The target is an RNA polymerase sigma-70 region 4 domain-containing protein from Sphingobium.

Target sequence: MTDRPRMDPWRQLAARFRHGDITPIELRRVARAVDALPDDLHHIFCQCRFEGLSFAEIGEGLDISAEEARRKVAGIIALISHDTERQARAEARWRRLLSFWRWP

Starting minibinder sequence: MDPLERWLVQQFREFSRAAEMLEEAFERAARRGRGLTEELIREYEEDLRYLRDIRDWARRKLRSYRAANA

Computed backbone of the complex, before any changes:
């Protein structure tokens, strides 16, 4: 097991933001969800998404099959999706709570 | 200034202020002694933590972005 610094995909995210491929709200939610991943999952996600490694290449690094790597990546994407949905709900809630308590 | 950097500064400022506003509103509600249930207090604590987490995230990303582009 290697102890590696986290890759920061800001170059790729910045390019997508500049080209209008991602909205500001999506950028914040996805970037926060990715940052919240445990280090090992974060590394795998970045290998797939930003380094362009195939599932076979990812599997080789983890000593697992390509199919198992594919399932692991799908699980990571699901975690990101669930967290972005959680963020959206929390954002609606705090606005409502603040409005409720602005009454003198 | 770079649009992404400007946007990160805006995120930091907006969520810093949102956290302050929620805290101020809670303080006023607590002084009046009305509308505060244990459930609402728990929701307040969760939301304040969430807003502060976004503020802190924005600060970290801004510092990282500036270091990478220095």
């Amino acid at each position: 097991m290697t102890d590696r610094p986290r890759m920061d995909p800001w170059r790729q995210l910045a390019a997508r933001f500049r080209h209008g491929d991602i909205t500001p709200i999506e950028l914040r939610r996805v970037a926060r969800a990715v940052d919240a991943l445990p280090d090992d999952l974060h590394h795998i996600f970045c290998q797939c998404r930003f380094e362009g490694l195939s599932f076979a290449e990812i599997g080789e690094g983890l000593d697992i099959s390509a199919e198992e790597a594919r399932r692991k990546v799908a699980g990571i994407i699901a975690l990101i999706s669930h967290d972005t949905e959680r963020q959206a709900r929390a954002e609606a809630r705090w606005r409502r709570l603040l409005s409720f308590w602005r009454w003198p | 200034m770079d649009p992404l950097e400007r946007w990160l500064v805006q995120q930091f400022r907006e969520f810093s202020r949102a956290a302050e506003m929620l805290e101020e509103a809670f303080e006023r509600a607590a002084r009046r002694g009305r509308g505060l249930t244990e459930e609402l207090i728990r929701e307040y604590e969760e939301d304040l933590r969430y807003l502060r987490d976004i503020r802190d995230w924005a600060r970290r990303k801004l510092r990282s972005y500036r270091a990478a582009n220095a």

All structures and outcomes here are computed predictions, not measurements.

The first mutant changes binder tryptophan 7 to phenylalanine, in helix 1, where the tryptophan rests on target Pro24, Leu27 and Arg28. Predicted affinity goes up, and this mutant becomes the current lead. Phe7 keeps Pro24 and Arg28 but not Leu27, while binder Leu4 gains target Arg18. The smaller ring may let this end of the helix settle more comfortably.

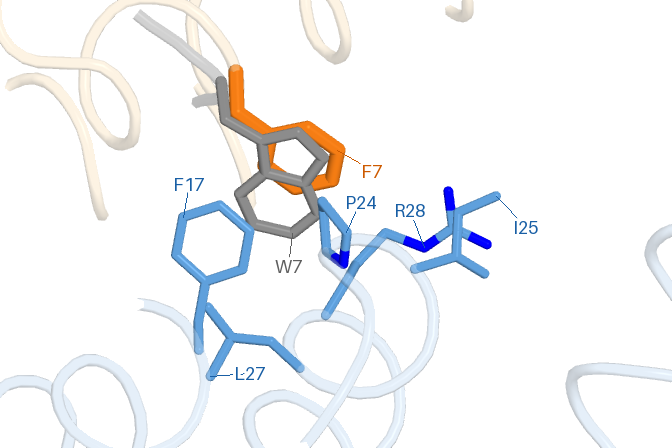
Tryptophan 7 to phenylalanine near target Pro24, Leu27 and Arg28, with the old side chain gray, the new one orange and target residues blue. Only one of the repeated predictions is pictured each time, with dashes for its possible hydrogen bonds; only those that persist from model to model count as bonds in the text.

Binder Leu8, in helix 1, lies against target Trp10. When you change leucine 8 to methionine, predicted affinity falls. Met8 still reaches Trp10, but binder Leu4 loses target Arg18, and binder Phe26 and Tyr44 lose target Trp101. The flexible methionine may seat the helix differently, though the local contacts do not explain such distant losses.

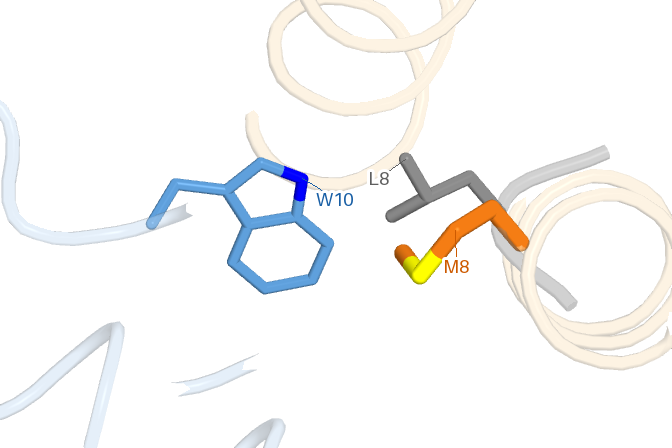
Leucine 8 to methionine beside target Trp10.

Farther along helix 1, phenylalanine 26 to valine replaces a ring that touches target Trp101. Set against the current lead, the computed affinity comes out behind. Val26 makes no lasting contact with the target, probably because it is too short to reach the tryptophan.

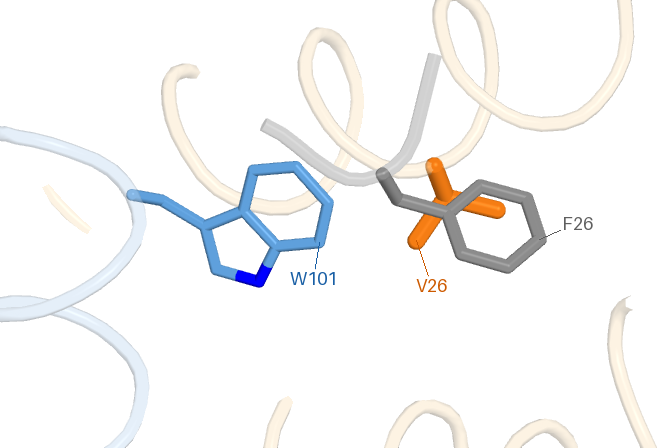
Phenylalanine 26 to valine beside target Trp101.

Near the start of helix 1, binder Leu4 meets target Ala14 and Arg18. The binder bearing leucine 4 to tyrosine is predicted to stick less well than the current lead. It cannot be placed reliably on the target, so its contacts are unknown. A long, rigid ring may be too bulky here.

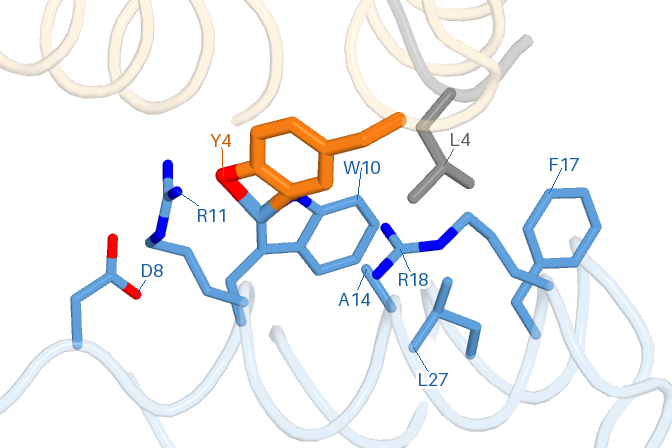
Leucine 4 to tyrosine among target Trp10, Ala14, Phe17 and Arg18.

In helix 2, binder Tyr44 leans on target Trp101. The effect of tyrosine 44 to phenylalanine is to reduce predicted binding. Phe44 has no stable target contact, and binder Phe7 loses target Arg28. Only a hydroxyl is removed, so that group may help position the ring or extend its reach.

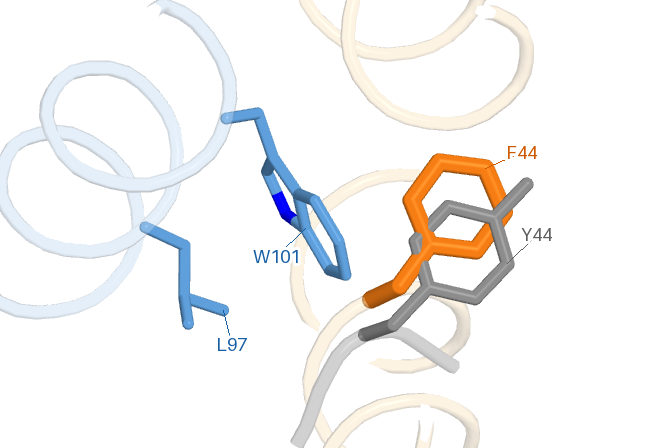
Tyrosine 44 to phenylalanine near target Leu97 and Trp101.

Leucine 4 to serine returns to the binder residue touching target Ala14 and Arg18. Predicted affinity goes down, and the modelled arrangement is uncertain. A small polar side chain probably covers too little of this largely nonpolar patch. With the tyrosine result, this suggests a preference for medium-sized hydrophobic residues.

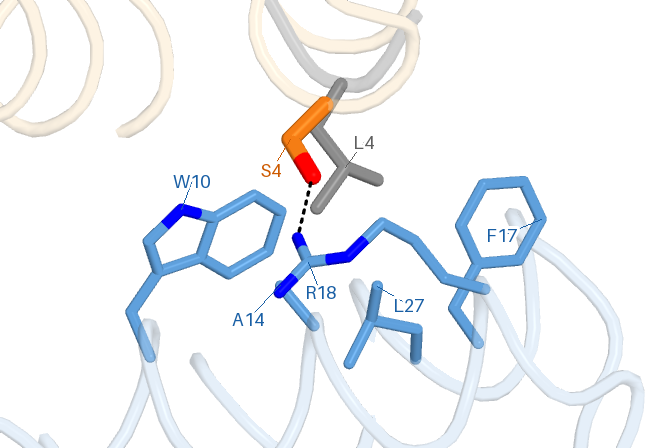
Leucine 4 to serine among target Trp10, Ala14, Phe17 and Arg18.

Binder Phe15, in helix 1, contacts both Arg28 and Trp94 of the target. When you change phenylalanine 15 to isoleucine, computed affinity drops. Ile15 only grazes Arg28. Binder Glu43 gains target Arg93, but binder Leu4 and Phe7 lose target Arg18 and Arg28, respectively. A flat aromatic face likely suits the arginine better than a shorter, branched chain does.

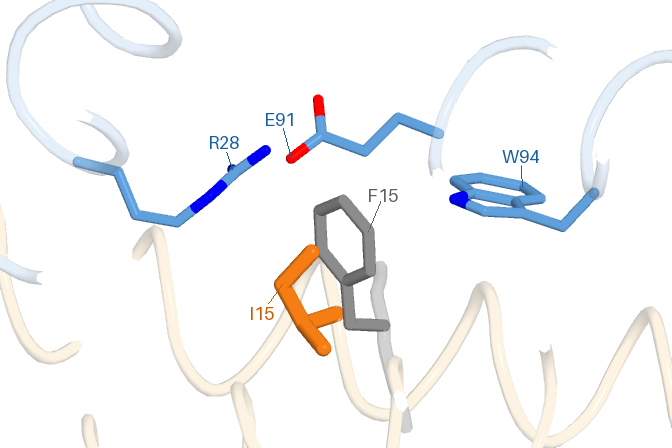
Phenylalanine 15 to isoleucine near target Arg28 and Trp94.

In the loop between the binder's helices, leucine 36 to alanine trims another neighbor of target Trp101. Its predicted affinity trails that of the current lead. No dependable binding geometry emerges, but a lone methyl group would presumably leave part of the tryptophan uncovered.

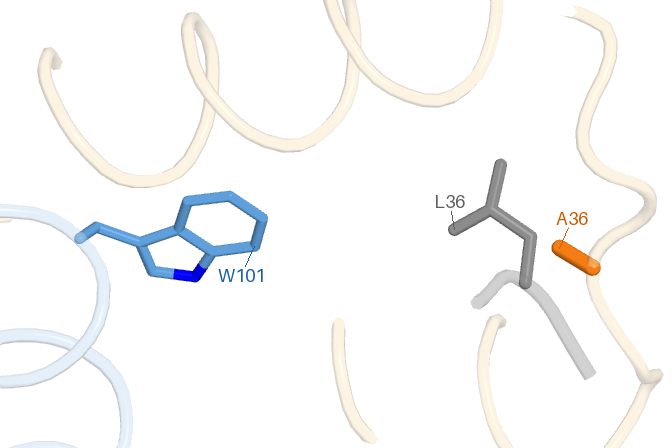
Leucine 36 to alanine beside target Trp101.

Tyrosine 44 to leucine swaps the helix 2 ring that touches target Trp101 for an aliphatic chain. This mutant is expected to hold the target less tightly than the current lead, and its placement is unresolved. Since phenylalanine also falls short, hydrophobicity alone seems insufficient at this position.

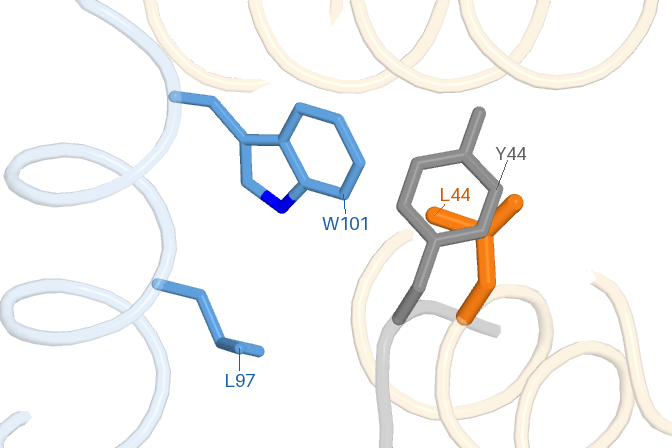
Tyrosine 44 to leucine near target Leu97 and Trp101.

Binder Ala25, in helix 1, also sits against target Trp101. Changing alanine 25 to glutamate weakens predicted binding. The model gives no trustworthy complex to inspect. Glutamate may crowd a spot that suits a methyl group, and burying its charge against a tryptophan would be costly.

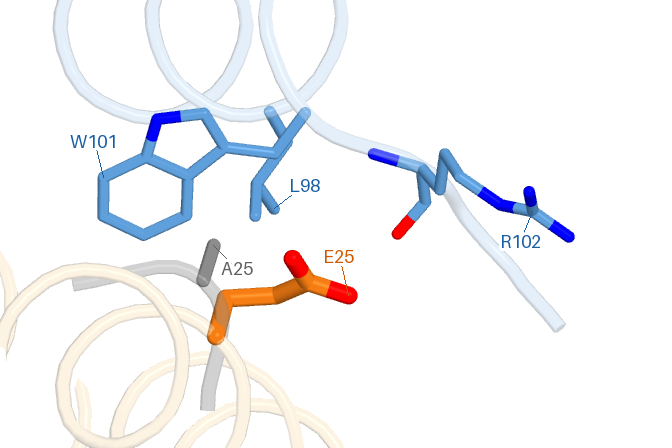
Alanine 25 to glutamate near target Leu98, Trp101 and Arg102.

Tyrosine 50 to serine alters a helix 2 residue that spans target Gln87, Ala90, Glu91 and Trp94 and hydrogen bonds to the Gln87 backbone. Predicted affinity declines. Ser50 just brushes target Arg86 and Ala90. Binder Leu22 loses target Leu98 and Trp101, and binder Phe26 also loses Trp101. Serine keeps a hydroxyl, but apparently cannot replace the ring's breadth and reach.

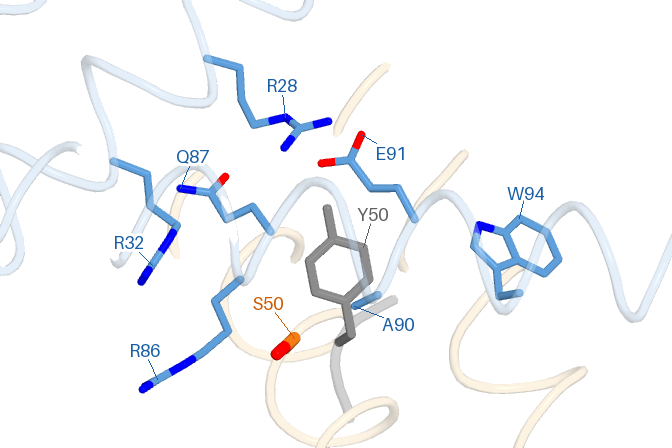
Tyrosine 50 to serine near target Gln87, Ala90, Glu91 and Trp94.

Binder Leu22, in helix 1, nestles among target Leu97, Leu98 and Trp101. When you change leucine 22 to tryptophan, modelled affinity falls. How this mutant would sit is unclear, but the double ring may overfill a space that leucine already occupies well.

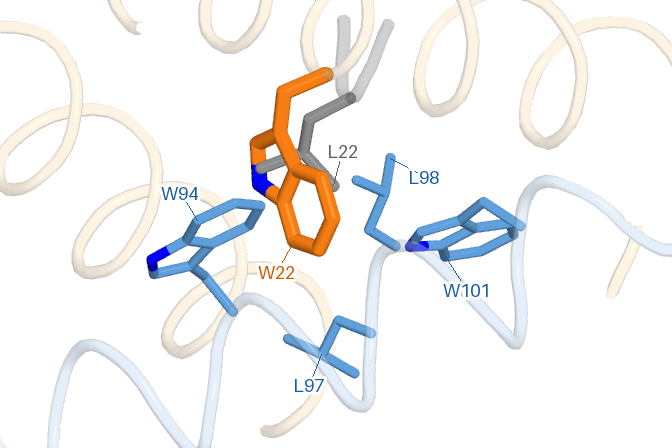
Leucine 22 to tryptophan among target Leu97, Leu98 and Trp101.

In helix 2, isoleucine 54 to leucine reshapes a side chain that lies against target Arg32. The computed affinity comes out behind the current lead's, with no reliable placement on the target. The two residues are the same size, so branching close to the backbone may be what matters.

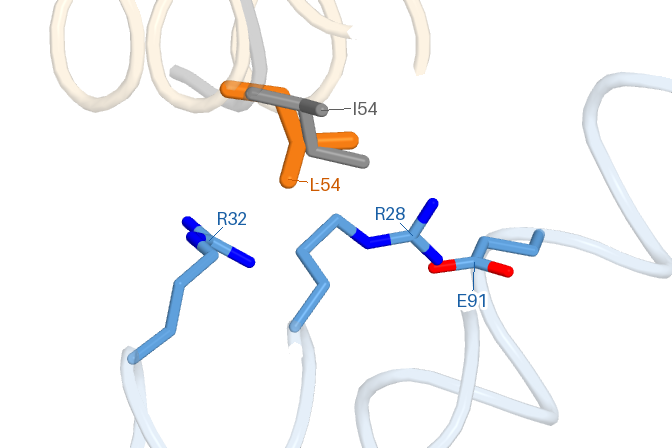
Isoleucine 54 to leucine near target Arg28 and Arg32.

The next mutant combines leucine 4 to isoleucine with isoleucine 54 to valine. The old residues touch target Ala14 and Arg18, and target Arg32, respectively. This binder is predicted to stick far better and becomes the current lead, carrying both mutations forward.

Ile4 covers target Trp10, Ala14, Phe17 and Arg18, Val54 keeps Arg32, and binder Phe7 gains target Phe17 and Leu27. Binder Tyr50 forms a hydrogen bond to target Arg32, giving up its bond to the Gln87 backbone and its contact with Trp94, while binder Leu22 loses target Leu98. Isoleucine may fit the nonpolar patch more snugly, and valine keeps the early branch with less bulk. Neither is tested alone, so the credit belongs to the pair.

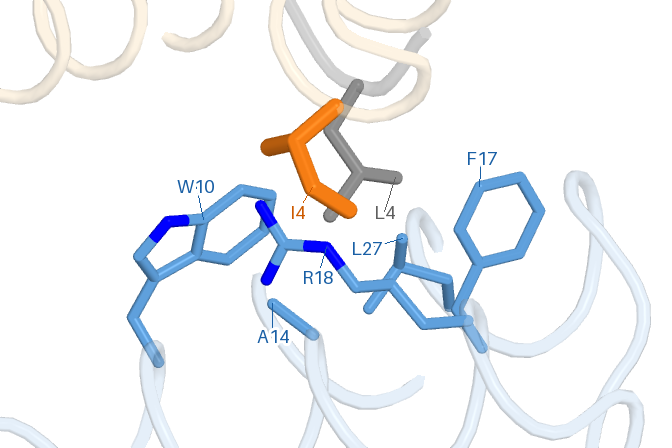
Leucine 4 to isoleucine among target Trp10, Ala14, Phe17 and Arg18.

Another pair joins phenylalanine 15 to isoleucine with tyrosine 65 to glycine. Binder Phe15 now rests on target Arg28, and binder Tyr65, in helix 2, hydrogen bonds to target Arg18. Together the mutations reduce predicted binding. Neither new residue keeps a steady hold on the target. Binder Gln11 gains packing on target Arg28 and binder Leu22 regains target Leu98, but the newly formed contacts of binder Phe7 and Tyr50 disappear. Ile15 is unfavorable by itself in an earlier lead, and glycine may loosen the helix, though its share is unknown.

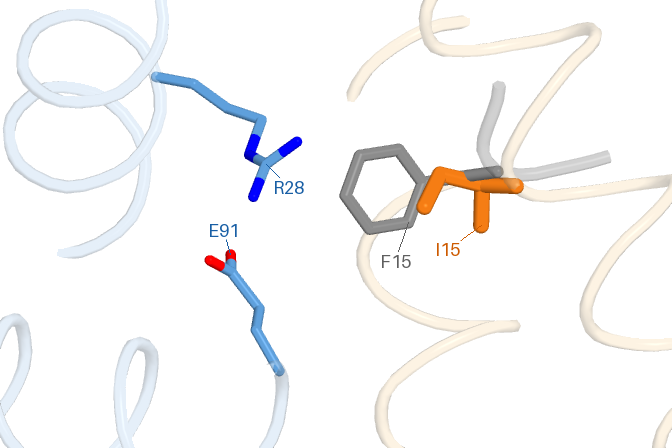
Phenylalanine 15 to isoleucine near target Arg28 and Glu91.

Aspartate 47 to serine alters a helix 2 residue that touches target Arg93, Trp94 and Leu97, with a salt bridge to Arg93 and a hydrogen bond to the Trp94 backbone. Predicted affinity goes up, and the mutant becomes the current lead. Ser47 hydrogen bonds to Arg93 and still touches Trp94, while binder Glu43 gains contact with Arg93. A small neutral residue may be easier to bury beside the tryptophan, and binder Glu46 still offers the arginine an opposite charge.

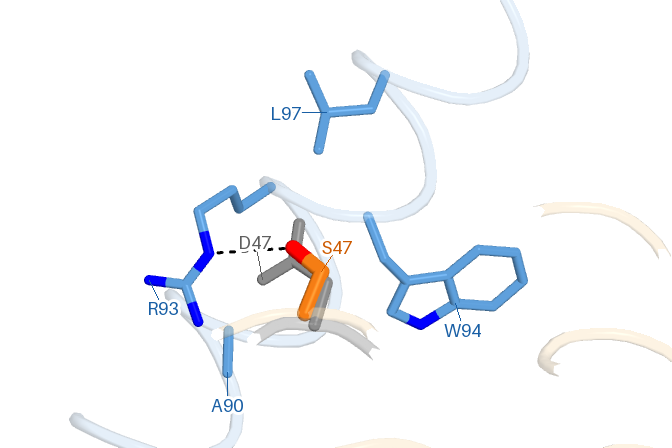
Aspartate 47 to serine near target Arg93, Trp94 and Leu97.

Binder Tyr65 makes its hydrogen bond to target Arg18 from late in helix 2. When you change tyrosine 65 to tryptophan, predicted affinity holds about steady, so the current lead stays. Trp65 lies on target Trp10 instead, and this aromatic contact may roughly offset the lost bond.

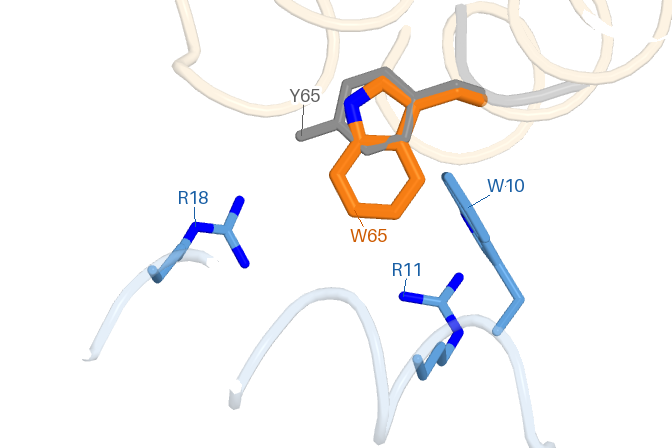
Tyrosine 65 to tryptophan near target Trp10 and Arg18.

Also in helix 2, binder Lys61 touches target Trp10 and forms a salt bridge with target Asp35. With lysine 61 to arginine, computed affinity comes out about even, and the mutation is not kept. Arg61 preserves both interactions and adds a salt bridge to target Asp8. The extra pairing may be worth little if water competes for those charges.

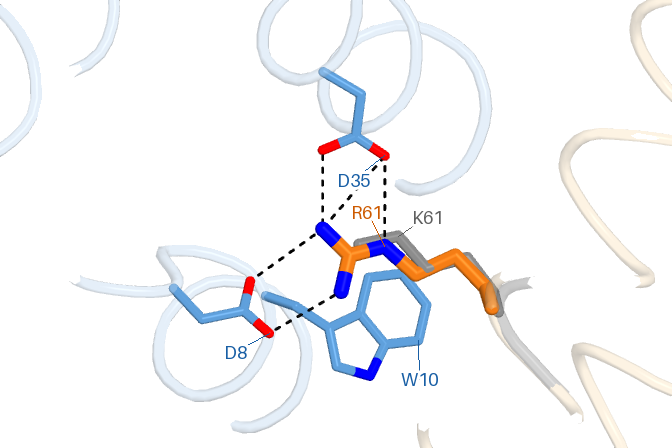
Lysine 61 to arginine near target Asp8, Trp10 and Asp35.

In helix 1, leucine 8 to arginine is paired with glutamine 11 to tryptophan. Binder Leu8 rests on target Trp10, and binder Gln11 hydrogen bonds to target Arg28. This mutant is predicted to stick far less well than the current lead. The binder shifts on the target, leaving Arg8 without a lasting partner and Trp11 only skimming Arg28. Binder Ile4 loses target Phe17, and binder Phe7 loses target Pro24 and Arg28. Added charge at a nonpolar contact and added bulk at a polar one could both contribute, but their effects cannot be separated.

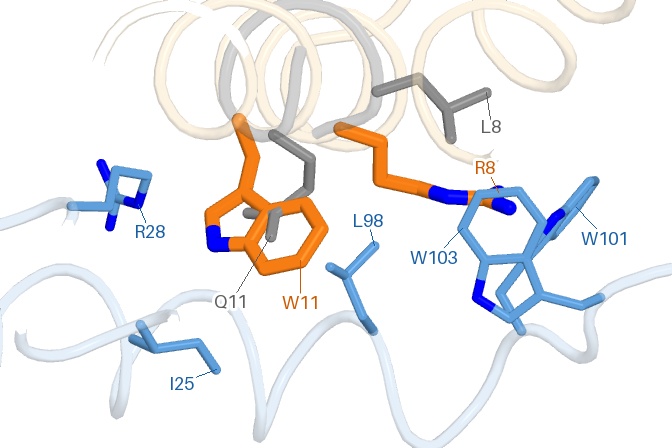
Leucine 8 to arginine and glutamine 11 to tryptophan, with the old binder laid onto the new pose, near target Ile25, Arg28 and Trp101.

The best design carries tryptophan 7 to phenylalanine, leucine 4 to isoleucine, isoleucine 54 to valine and aspartate 47 to serine. It is predicted to bind far better than the starting design, with a confidently modelled interface.

Final sequence: MDPIERFLVQQFREFSRAAEMLEEAFERAARRGRGLTEELIREYEESLRYLRDVRDWARRKLRSYRAANA

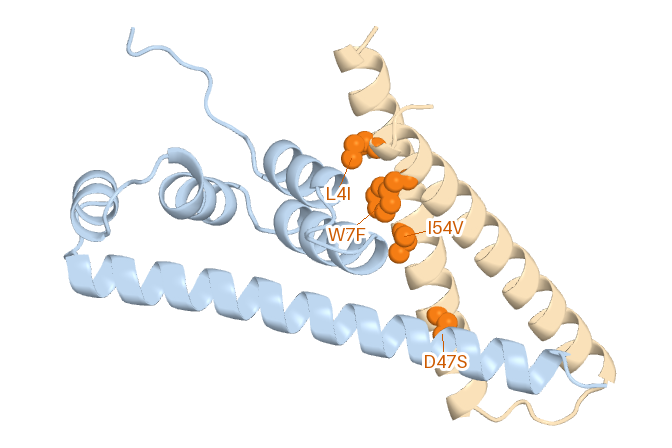
The whole final complex, with the target pale blue, the binder pale orange and the side chains that differ from the start as orange spheres.

Against this target, the predictions favor well-fitted hydrophobic side chains at two patches. Around target Trp10, Phe17 and Leu27, they favor phenylalanine at binder position 7, leucine at 8 and a medium-sized aliphatic residue at 4, best seen as isoleucine paired with Val54. Around target Trp101, they favor keeping binder Leu22, Ala25, Phe26, Leu36 and Tyr44.

Between the patches, target Arg28 and Arg32 are served by binder Gln11, Phe15, Tyr50, Val54 and the unmutated Trp57, a mix of broad rings, compact packing and hydrogen bonds. Beside target Arg93 and Trp94, serine is preferred to aspartate at binder position 47. Binder position 61 accepts lysine or arginine opposite target Asp35, and position 65 accepts tyrosine or tryptophan.

The predictions argue against large rings at binder positions 4 and 22, a negative charge at 25, leucine at 54, and arginine at 8 together with tryptophan at 11. They also disfavor shrinking the side chains at 15, 26, 36, 44 and 50. Throughout, shape appears to count for more than added bulk or extra salt bridges.